Minibinder designs against a phage protein from Enterobacterales

The target is a phage protein from Enterobacterales, possibly one domain of it: MLTTIQQTHILTLRGLQCSTAHITEDDNTLLYRISHCQDSFSDGEWIHFTGTGYLIRLNAWTHPVLRLKRLGLSKTSRRLATTLMKRHGLTYLHIDALGDVLPGFATFDW

The starting binder is: MLERILRRLARRGGDPRTAIILAAAAAAAETYGPGSPEFFIELQKFARKLYREFKEERRRERRR

Computed backbone of the complex, before any changes:
């Protein structure tokens, strides 16, 4: 039982789910490869394959979008992440095959 | 049969996720082995199409 500290130090996480239509096919190939990397301390530690999409732990780094750039994620997908982080204060982003298509963001037909 | 299931879920406000994912996986499996990147790309194509159709059906039902 966590009676003495549980109520004052609970960290909350904020996430949003959106459609994989918002990333390019090349972005999907990149995220698939990264999320299946099993090496310790790899980017698979914060970019997870969920079976139907990807969960990106944006709070794993001080500058997560800069790391996404270094990994080769497209500018459009990075702008999606940046904009959603600023609008909603996200700590994770879930990009899912059944996620909603968000108005105002580019989509790709693949 | 899938169309009937999705239409019923749309009318009743149900969650289509399980039905859509199973159908999309079955369709993708006709061409690619499960667990391959090609399978996941194909699964996504089917799933997004089915989900779009479901949302259109749900929108039509709410106008009635």
């Amino acid at each position: 039982m966590l009676t003495t500290i549980q109520q004052t130090h609970i960290l909350t996480l904020r996430g949003l789910q959106c459609s994989t239509a918002h990333i390019t096919e090349d972005d999907n190939t990149l995220l698939y490869r990264i999320s299946h990397c099993q090496d310790s301390f790899s980017d698979g530690e914060w970019i997870h394959f969920t079976g139907t999409g990807y969960l990106i732990r944006l709070n794993a780094w001080t500058h997560p979008v800069l790391r996404l750039k270094r990994l080769g994620l497209s500018k459009t997908s990075r702008r999606l992440a940046t904009t959603l982080m600023k609008r909603h204060g996200l700590t994770y982003l879930h990009i899912d095959a059944l996620g909603d298509v968000l108005p105002g963001f580019a989509t790709f037909d693949w | 049969m899938l169309e009937r299931i999705l239409r019923r879920l749309a009318r009743r406000g149900g969650d289509p996720r399980t039905a859509i994912i199973l159908a999309a996986a079955a369709a993708a499996a006709e061409t690619y082995g499960p667990g391959s990147p090609e399978f996941f790309i194909e699964l996504q194509k089917f799933a997004r199409k089915l989900y779009r159709e479901f949302k259109e059906e749900r929108r039509r039902e709410r106008r009635r």

All structures are computed, and the effect of every edit is inferred from prediction, not measured.

The first trial changes Gln44 to Gly and Arg48 to Ala in the binder's third helix. Both original residues hydrogen-bond to the target's Thr20 and lie against its Trp110, with Gln44 also bonding to Asn28 and Arg48 to the Trp110 backbone. The calculation strongly disfavors the pair and finds no reliable pose, probably because two neighboring anchors vanish together.

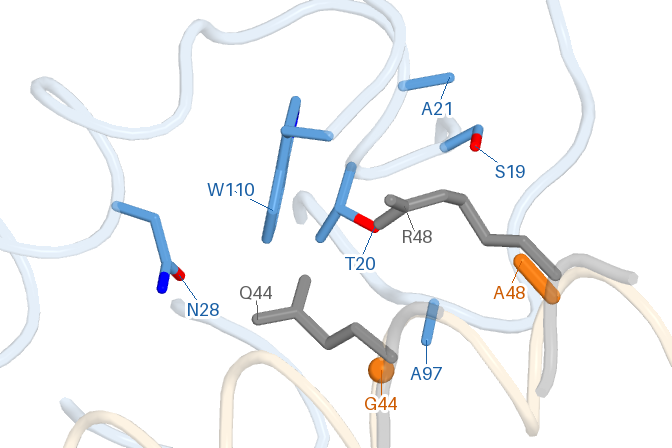
Gln44 to Gly and Arg48 to Ala near the target's Thr20, Asn28 and Trp110, with old side chains gray, new ones orange and target residues blue. Only one of the repeated predictions is pictured each time, with dashes for its possible hydrogen bonds; some don't hold up in repeat predictions, and the text doesn't count them.

Trial 2 combines Pro37 to Leu, Phe40 to Tyr and Arg48 to Ala. Pro37 rests on the target's Tyr32, and Phe40 on its Tyr32, Phe49, Thr52 and Tyr54. Binding is predicted to weaken. Leu37 keeps the proline's contact, but Tyr40 reaches only Tyr32 and Phe49, and Ala48 only Ala97. Losing the arginine's hydrogen bonds is a plausible cause.

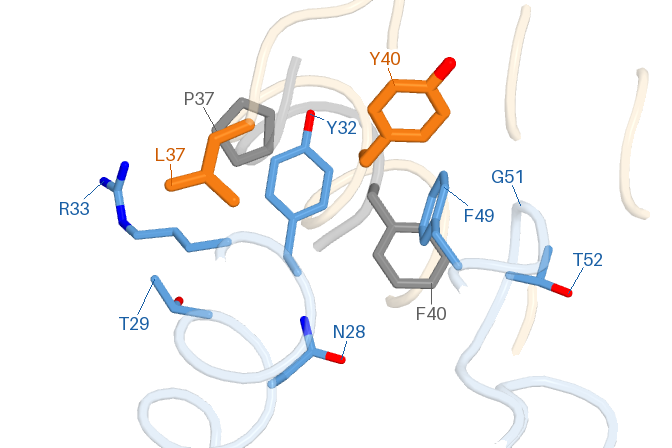
Pro37 to Leu and Phe40 to Tyr beside the target's Tyr32 and Phe49.

Trial 3 makes Arg17 to Glu, Ile41 to Met and Arg48 to Leu. Arg17, in the second helix, bonds to the target's Thr52, pairs with its Asp96 and touches Leu98, while Ile41 meets Trp110. The set is computed to be unfavorable. Glu17 retains only Leu98, Met41 moves to Tyr32, and Leu48 fits against Ala21, Ala97 and Trp110 without hydrogen bonds. Nonpolar contact apparently cannot replace the lost polar links.

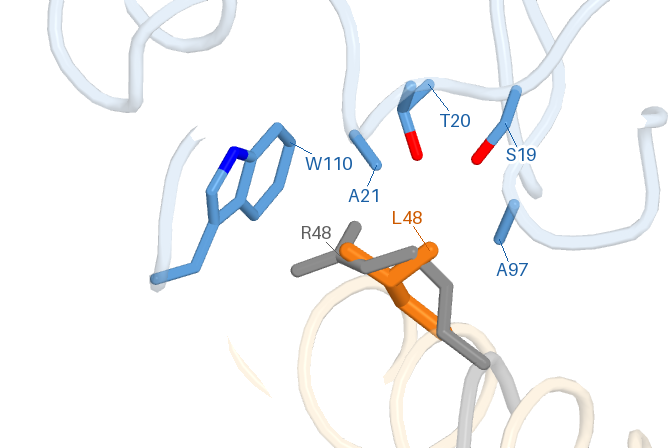
Arg48 to Leu among the target's Ala21, Ala97 and Trp110.

Trial 4 tests Ile21 to Tyr, Gly35 to Asp and Tyr51 to Gln. Ile21 covers the target's Thr52 and Leu98, the loop residue Gly35 makes a backbone hydrogen bond to Tyr32, and Tyr51 touches Leu98 and bonds to Asp100. Predicted binding diminishes sharply, with no dependable pose. Disturbed packing around Leu98 could be responsible, as could the loss of a flexible glycine.

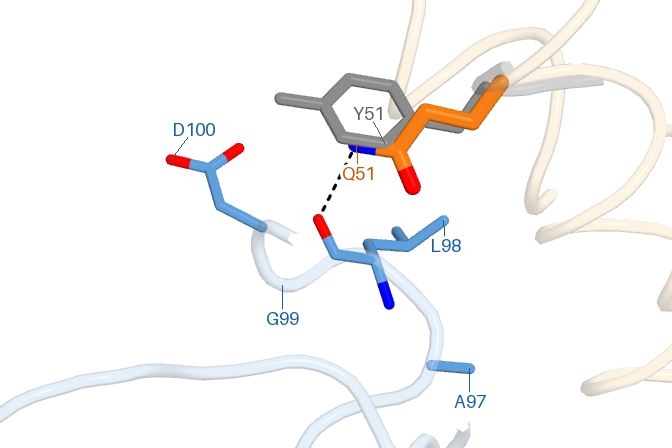
Tyr51 to Gln near the target's Leu98 and Asp100.

In trial 5, Arg17 to His accompanies Ile20 to Val, whose original side chain also leans on the target's Leu98. The result is computed to be highly unfavorable. His17 keeps Leu98 but loses Thr52 and Asp96, and Val20 only grazes Leu98. Both replacements may be too short.

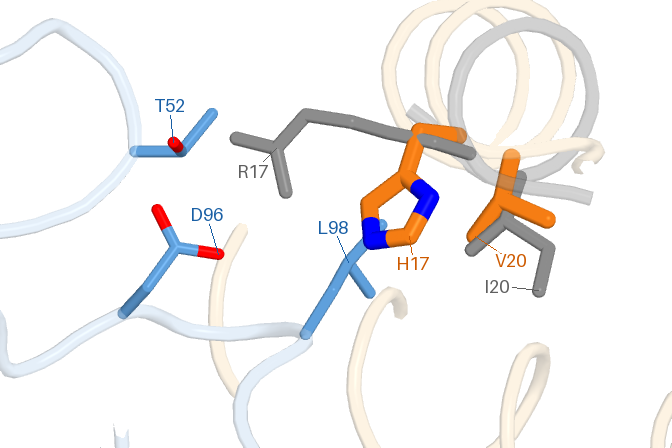
Arg17 to His and Ile20 to Val beside the target's Thr52, Asp96 and Leu98.

Trial 6 brings Pro37 to Glu, Ile41 to Leu and Gln44 to Gly, at positions touching the target's Tyr32, Trp110 and Thr20, respectively. This combination is predicted to strengthen binding and becomes the working design. Glu37 keeps Tyr32 and adds a salt bridge to Arg33, while Leu41 settles on Thr29 and Tyr32. Gly44 gives up the glutamine's bonds, but Arg48 gains contacts with Thr20 and Ala97. The new charge pair and closer seating of Arg48 may both contribute.

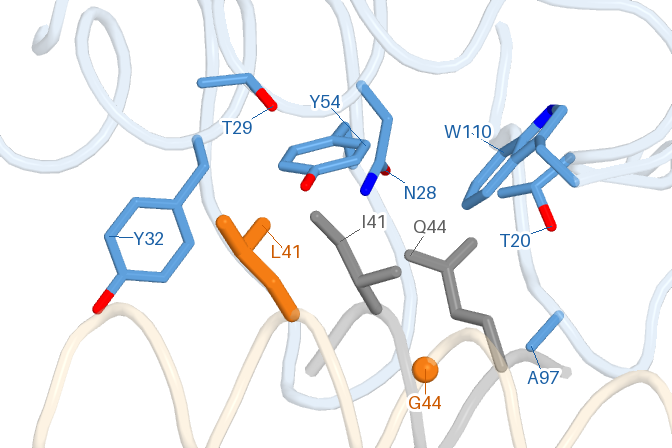
Ile41 to Leu and Gln44 to Gly near the target's Thr20, Thr29, Tyr32 and Trp110.

Trial 7 applies Leu43 to Met, Arg48 to Glu and Lys55 to Pro. Leu43 skims the target's Gly51 and Thr52, and Lys55 its Asp100, whereas Arg48 now bonds to the backbones of both Thr20 and Trp110. The calculation heavily disfavors the variant and cannot place it with confidence. Glutamate cannot donate those hydrogen bonds, and proline may break the helix.

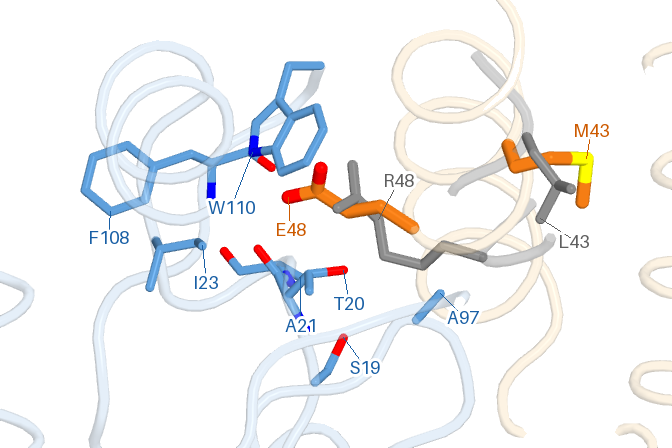
Arg48 to Glu and Leu43 to Met, overlaid on the working design's pose near the target's Thr20 and Trp110.

Trial 8 pairs Glu37 to Tyr with Arg48 to Phe, replacing the partners of the target's Arg33 and of its Thr20 and Trp110. Binding is predicted to weaken greatly, and no clear pose emerges. Neither ring carries a charge, which likely costs polar links at both sites.

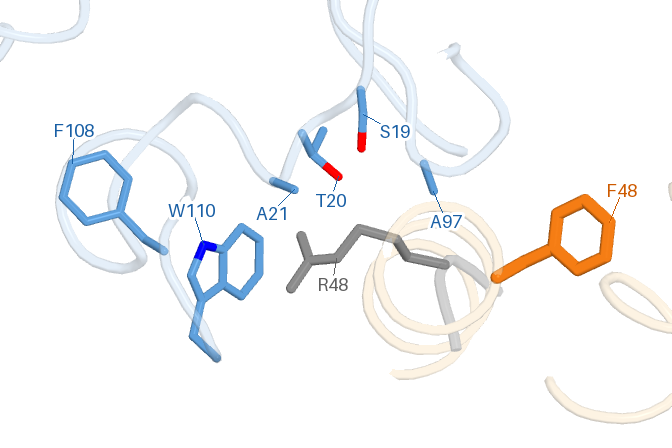
Arg48 to Phe, overlaid on the working design's pose near the target's Thr20 and Trp110.

Trial 9 makes Arg17 to Lys, Ile21 to Thr and Arg48 to Val. Arg17 meets the target's Asp96 and Leu98, Ile21 its Thr52, and Arg48 its Thr20 and Trp110. The edits are computed to be very unfavorable, leaving the pose uncertain. Valine is a likely contributor, being short, nonpolar and poorly suited to helices.

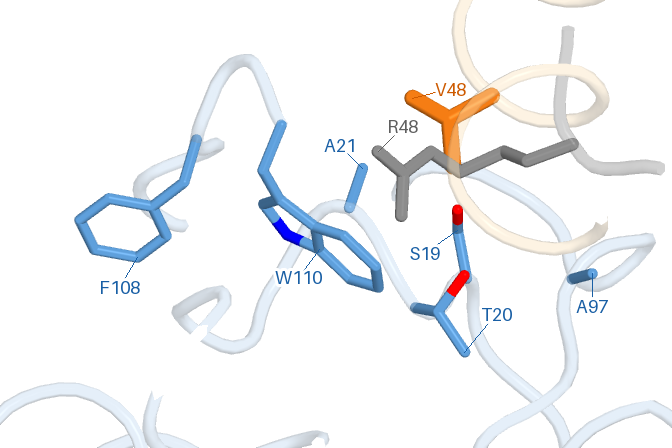
Arg48 to Val near the target's Thr20, Ala21 and Trp110.

Trial 10 joins Ile21 to Ser with Glu37 to Tyr, where the old residues meet the target's Thr52 and Arg33, respectively. The calculation disfavors this by a wide margin. Ser21 scarcely reaches the target, and Tyr37 keeps Tyr32 and bonds to Thr29 but loses Arg33. The binder's Arg17 also parts from Asp96, so one new hydrogen bond seems poor compensation for two salt bridges.

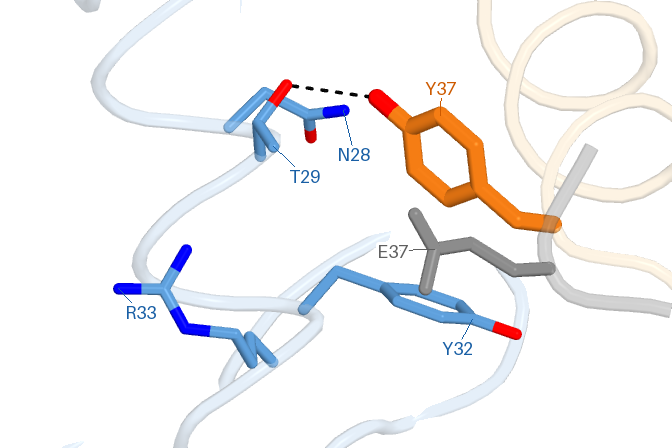
Glu37 to Tyr beside the target's Thr29, Tyr32 and Arg33.

Trial 11 tries Ala47 to Met and Arg48 to Leu. Ala47 lightly brushes the target's Thr52, Ala97 and Leu98, next to the arginine's site at Trp110. Predicted binding falls steeply, without a trustworthy pose. Methionine may crowd the interface, and leucine's lack of hydrogen bonds may matter more now that Gln44 is gone.

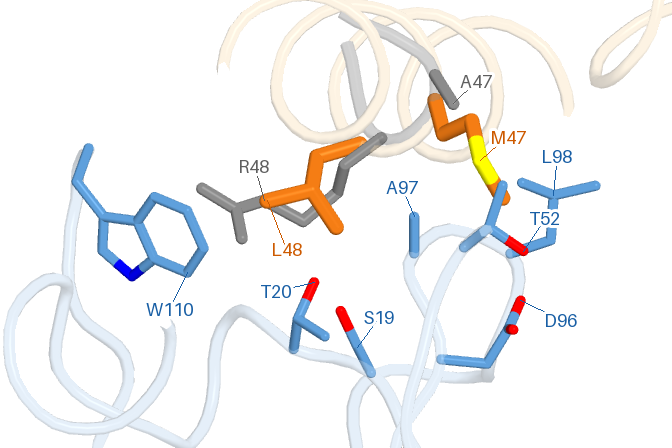
Ala47 to Met and Arg48 to Leu, overlaid on the working design's pose near the target's Ala97, Leu98 and Trp110.

Trial 12 comprises Ile21 to Asn, Leu41 to Tyr and Tyr51 to Phe. The originals contact the target's Thr52, its Thr29 and Tyr32, and its Leu98, respectively. The changes are predicted to diminish binding. Asn21 makes only faint contact, Tyr41 turns to Trp110 and bonds to Glu25, and Phe51 keeps Leu98. The binder's Arg17 again loses Asp96, which may add to the cost of thinner packing at position 21.

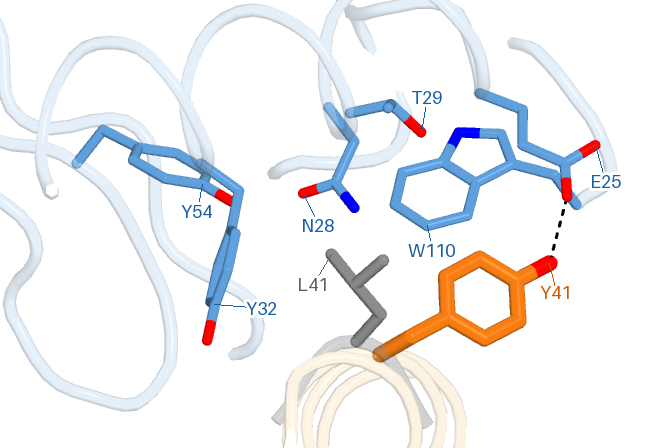
Leu41 to Tyr among the target's Glu25, Thr29, Tyr32 and Trp110.

Trial 13 changes Arg17 to Met and Tyr51 to Arg. Both old residues touch the target's Leu98, and Arg17 pairs with its Asp96. The pair is strongly disfavored by the calculation. Met17 keeps only Leu98, while Arg51 bonds to the Leu98 backbone and forms a salt bridge with Asp100. One charge pair replaces another, so the contacts do not explain so large a drop.

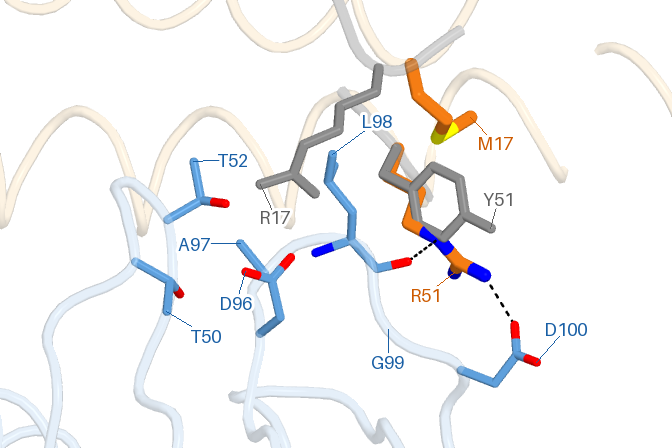
Arg17 to Met and Tyr51 to Arg around the target's Asp96, Leu98 and Asp100.

Trial 14 introduces Arg8 to Ala, Arg17 to Lys and Arg48 to Leu. Arg8, in the first helix, has no consistent contact, while the other two hold the target's Asp96 and its Thr20 and Trp110. Binding is predicted to be much weaker, with no settled pose. A nonpolar residue at position 48 is again the likeliest cause.

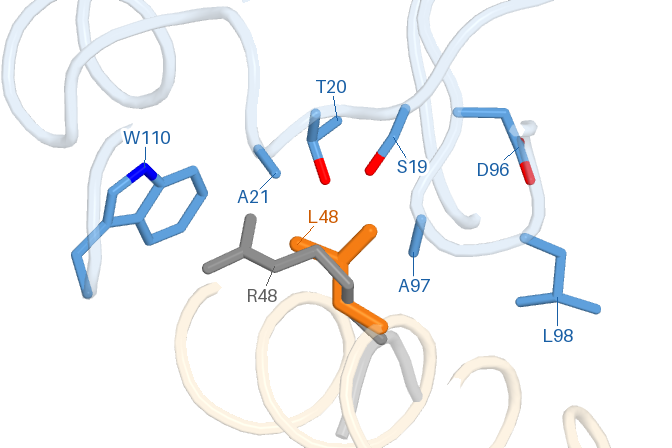
Arg48 to Leu, overlaid on the working design's pose near the target's Thr20, Ala97 and Trp110.

Trial 15 combines Glu37 to Leu, Leu41 to Met and Arg48 to Phe. The first two positions share the target's Tyr32, and the third meets its Trp110. These edits are computed to be deeply unfavorable and yield no reliable placement. As in trial 8, removing the charges at both 37 and 48 probably strips away too many polar links.

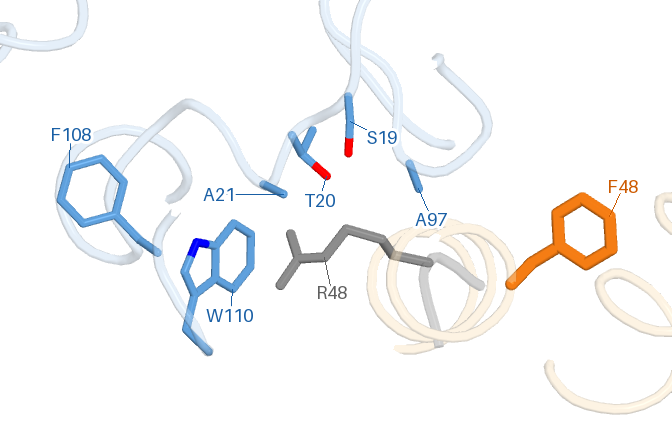
Arg48 to Phe, overlaid on the working design's pose beside the target's Ala21 and Trp110.

Trial 16 tests Ser36 to Tyr and Arg48 to Asp. Ser36, in the loop, just brushes the target's Tyr32, and Arg48 spans its Thr20 and Trp110. The calculation strongly disfavors the result and leaves the pose unresolved. A short acid is presumably a poor partner for backbone oxygens, though the bulkier loop may also interfere.

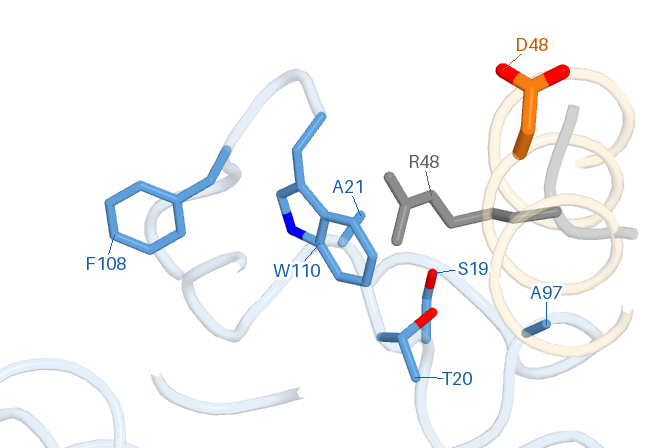
Arg48 to Asp, overlaid on the working design's pose near the target's Thr20 and Trp110.

Trial 17 makes Arg48 to Lys and Arg58 to Glu. Arg48 bonds to the target's Thr20 and Trp110, while Arg58, farther along the helix, has no lasting contact. The pair is predicted to boost binding and is carried into the working design. Lys48 still lies against Thr20, Ala21, Ala97 and Trp110 and keeps the Trp110 backbone bond, though not the bonds to Thr20. Glu58 stays off the interface. Lysine's length and charge plausibly preserve the fit, but the contacts do not explain the gain, and neither edit is tested alone.

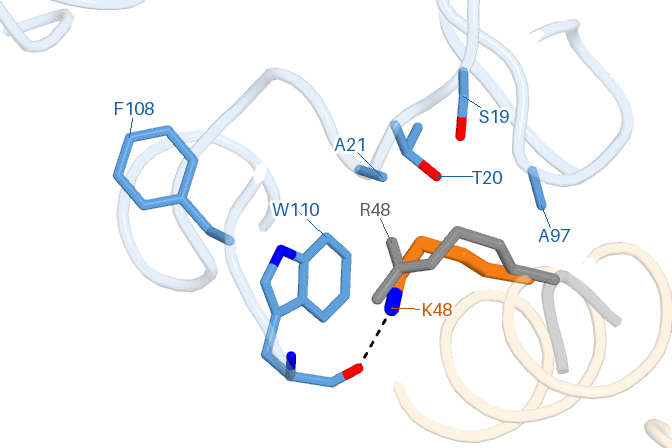
Arg48 to Lys among the target's Thr20, Ala21, Ala97 and Trp110.

Trial 18 applies Ile5 to Thr, Arg17 to Lys and Phe40 to Tyr. Ile5 has no regular target contact, Arg17 now touches only the target's Leu98, and Phe40 meets its Tyr32 and Phe49. Predicted binding is essentially unchanged, and the edits are not kept. All three replacements match the old contacts, suggesting that these swaps are tolerated here.

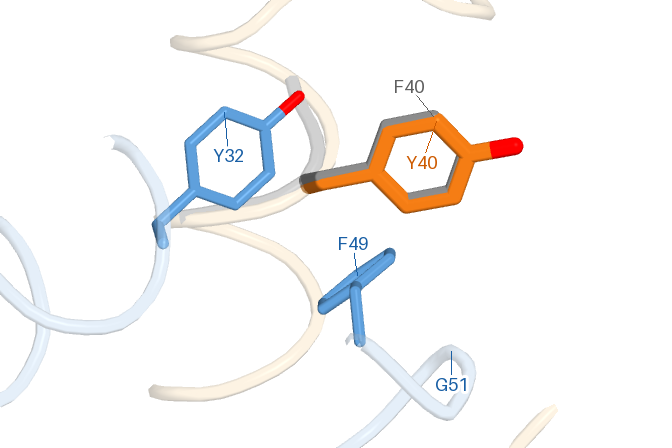
Phe40 to Tyr beside the target's Tyr32 and Phe49.

Trial 19 changes Ile20 to Ser, Glu37 to Pro and Leu43 to Ala. Ile20 grazes the target's Leu98, Glu37 pairs with its Arg33, and Leu43 skims Gly51 and Thr52. Binding is predicted to diminish greatly, with no dependable pose. The starting design docks with Pro37, so proline alone is an incomplete explanation; shrinking two hydrophobic residues may also loosen the binder's fold.

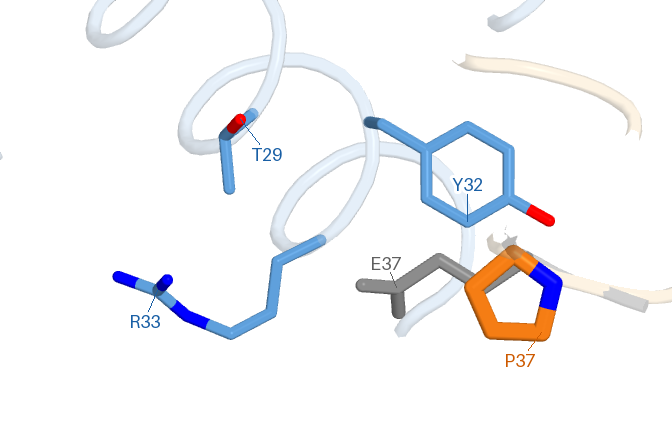
Glu37 to Pro near the target's Tyr32 and Arg33.

The best design comes from trial 17 and carries Pro37 to Glu, Ile41 to Leu, Gln44 to Gly, Arg48 to Lys and Arg58 to Glu. It is favored over the start, with a confidently predicted interface: MLERILRRLARRGGDPRTAIILAAAAAAAETYGPGSEEFFLELGKFAKKLYREFKEEERRERRR

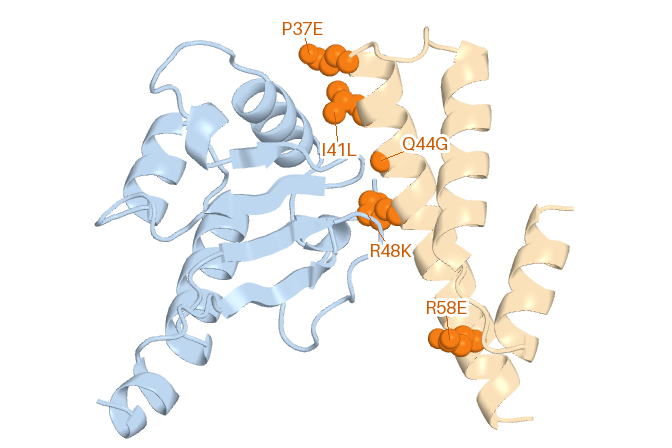
The final complex, with the target pale blue, the binder pale orange and side chains that differ from the start as orange spheres.

The predictions favor a long, positive side chain at binder position 48, lying against the target's Thr20, Ala21, Ala97 and Trp110 and bonding to the Trp110 backbone, with the binder's Lys45 also touching that tryptophan. Along the target's helix they favor Glu37 opposite Arg33, an aromatic residue at 40 against Tyr32 and Phe49, and Leu41 on Thr29 and Tyr32. Around the target's Thr52 and Leu98, they favor the binder's Ile21 and Tyr51, with arginine or lysine at 17. Glycine at 44 appears acceptable while 48 remains positive.

Designs fare worse in the calculation with acidic or nonpolar residues at 48, without the acid at 37 once it is in place, or with smaller residues at 20 and 21. Every trial combines edits, so these preferences are inferred from patterns, with the most evidence at position 48.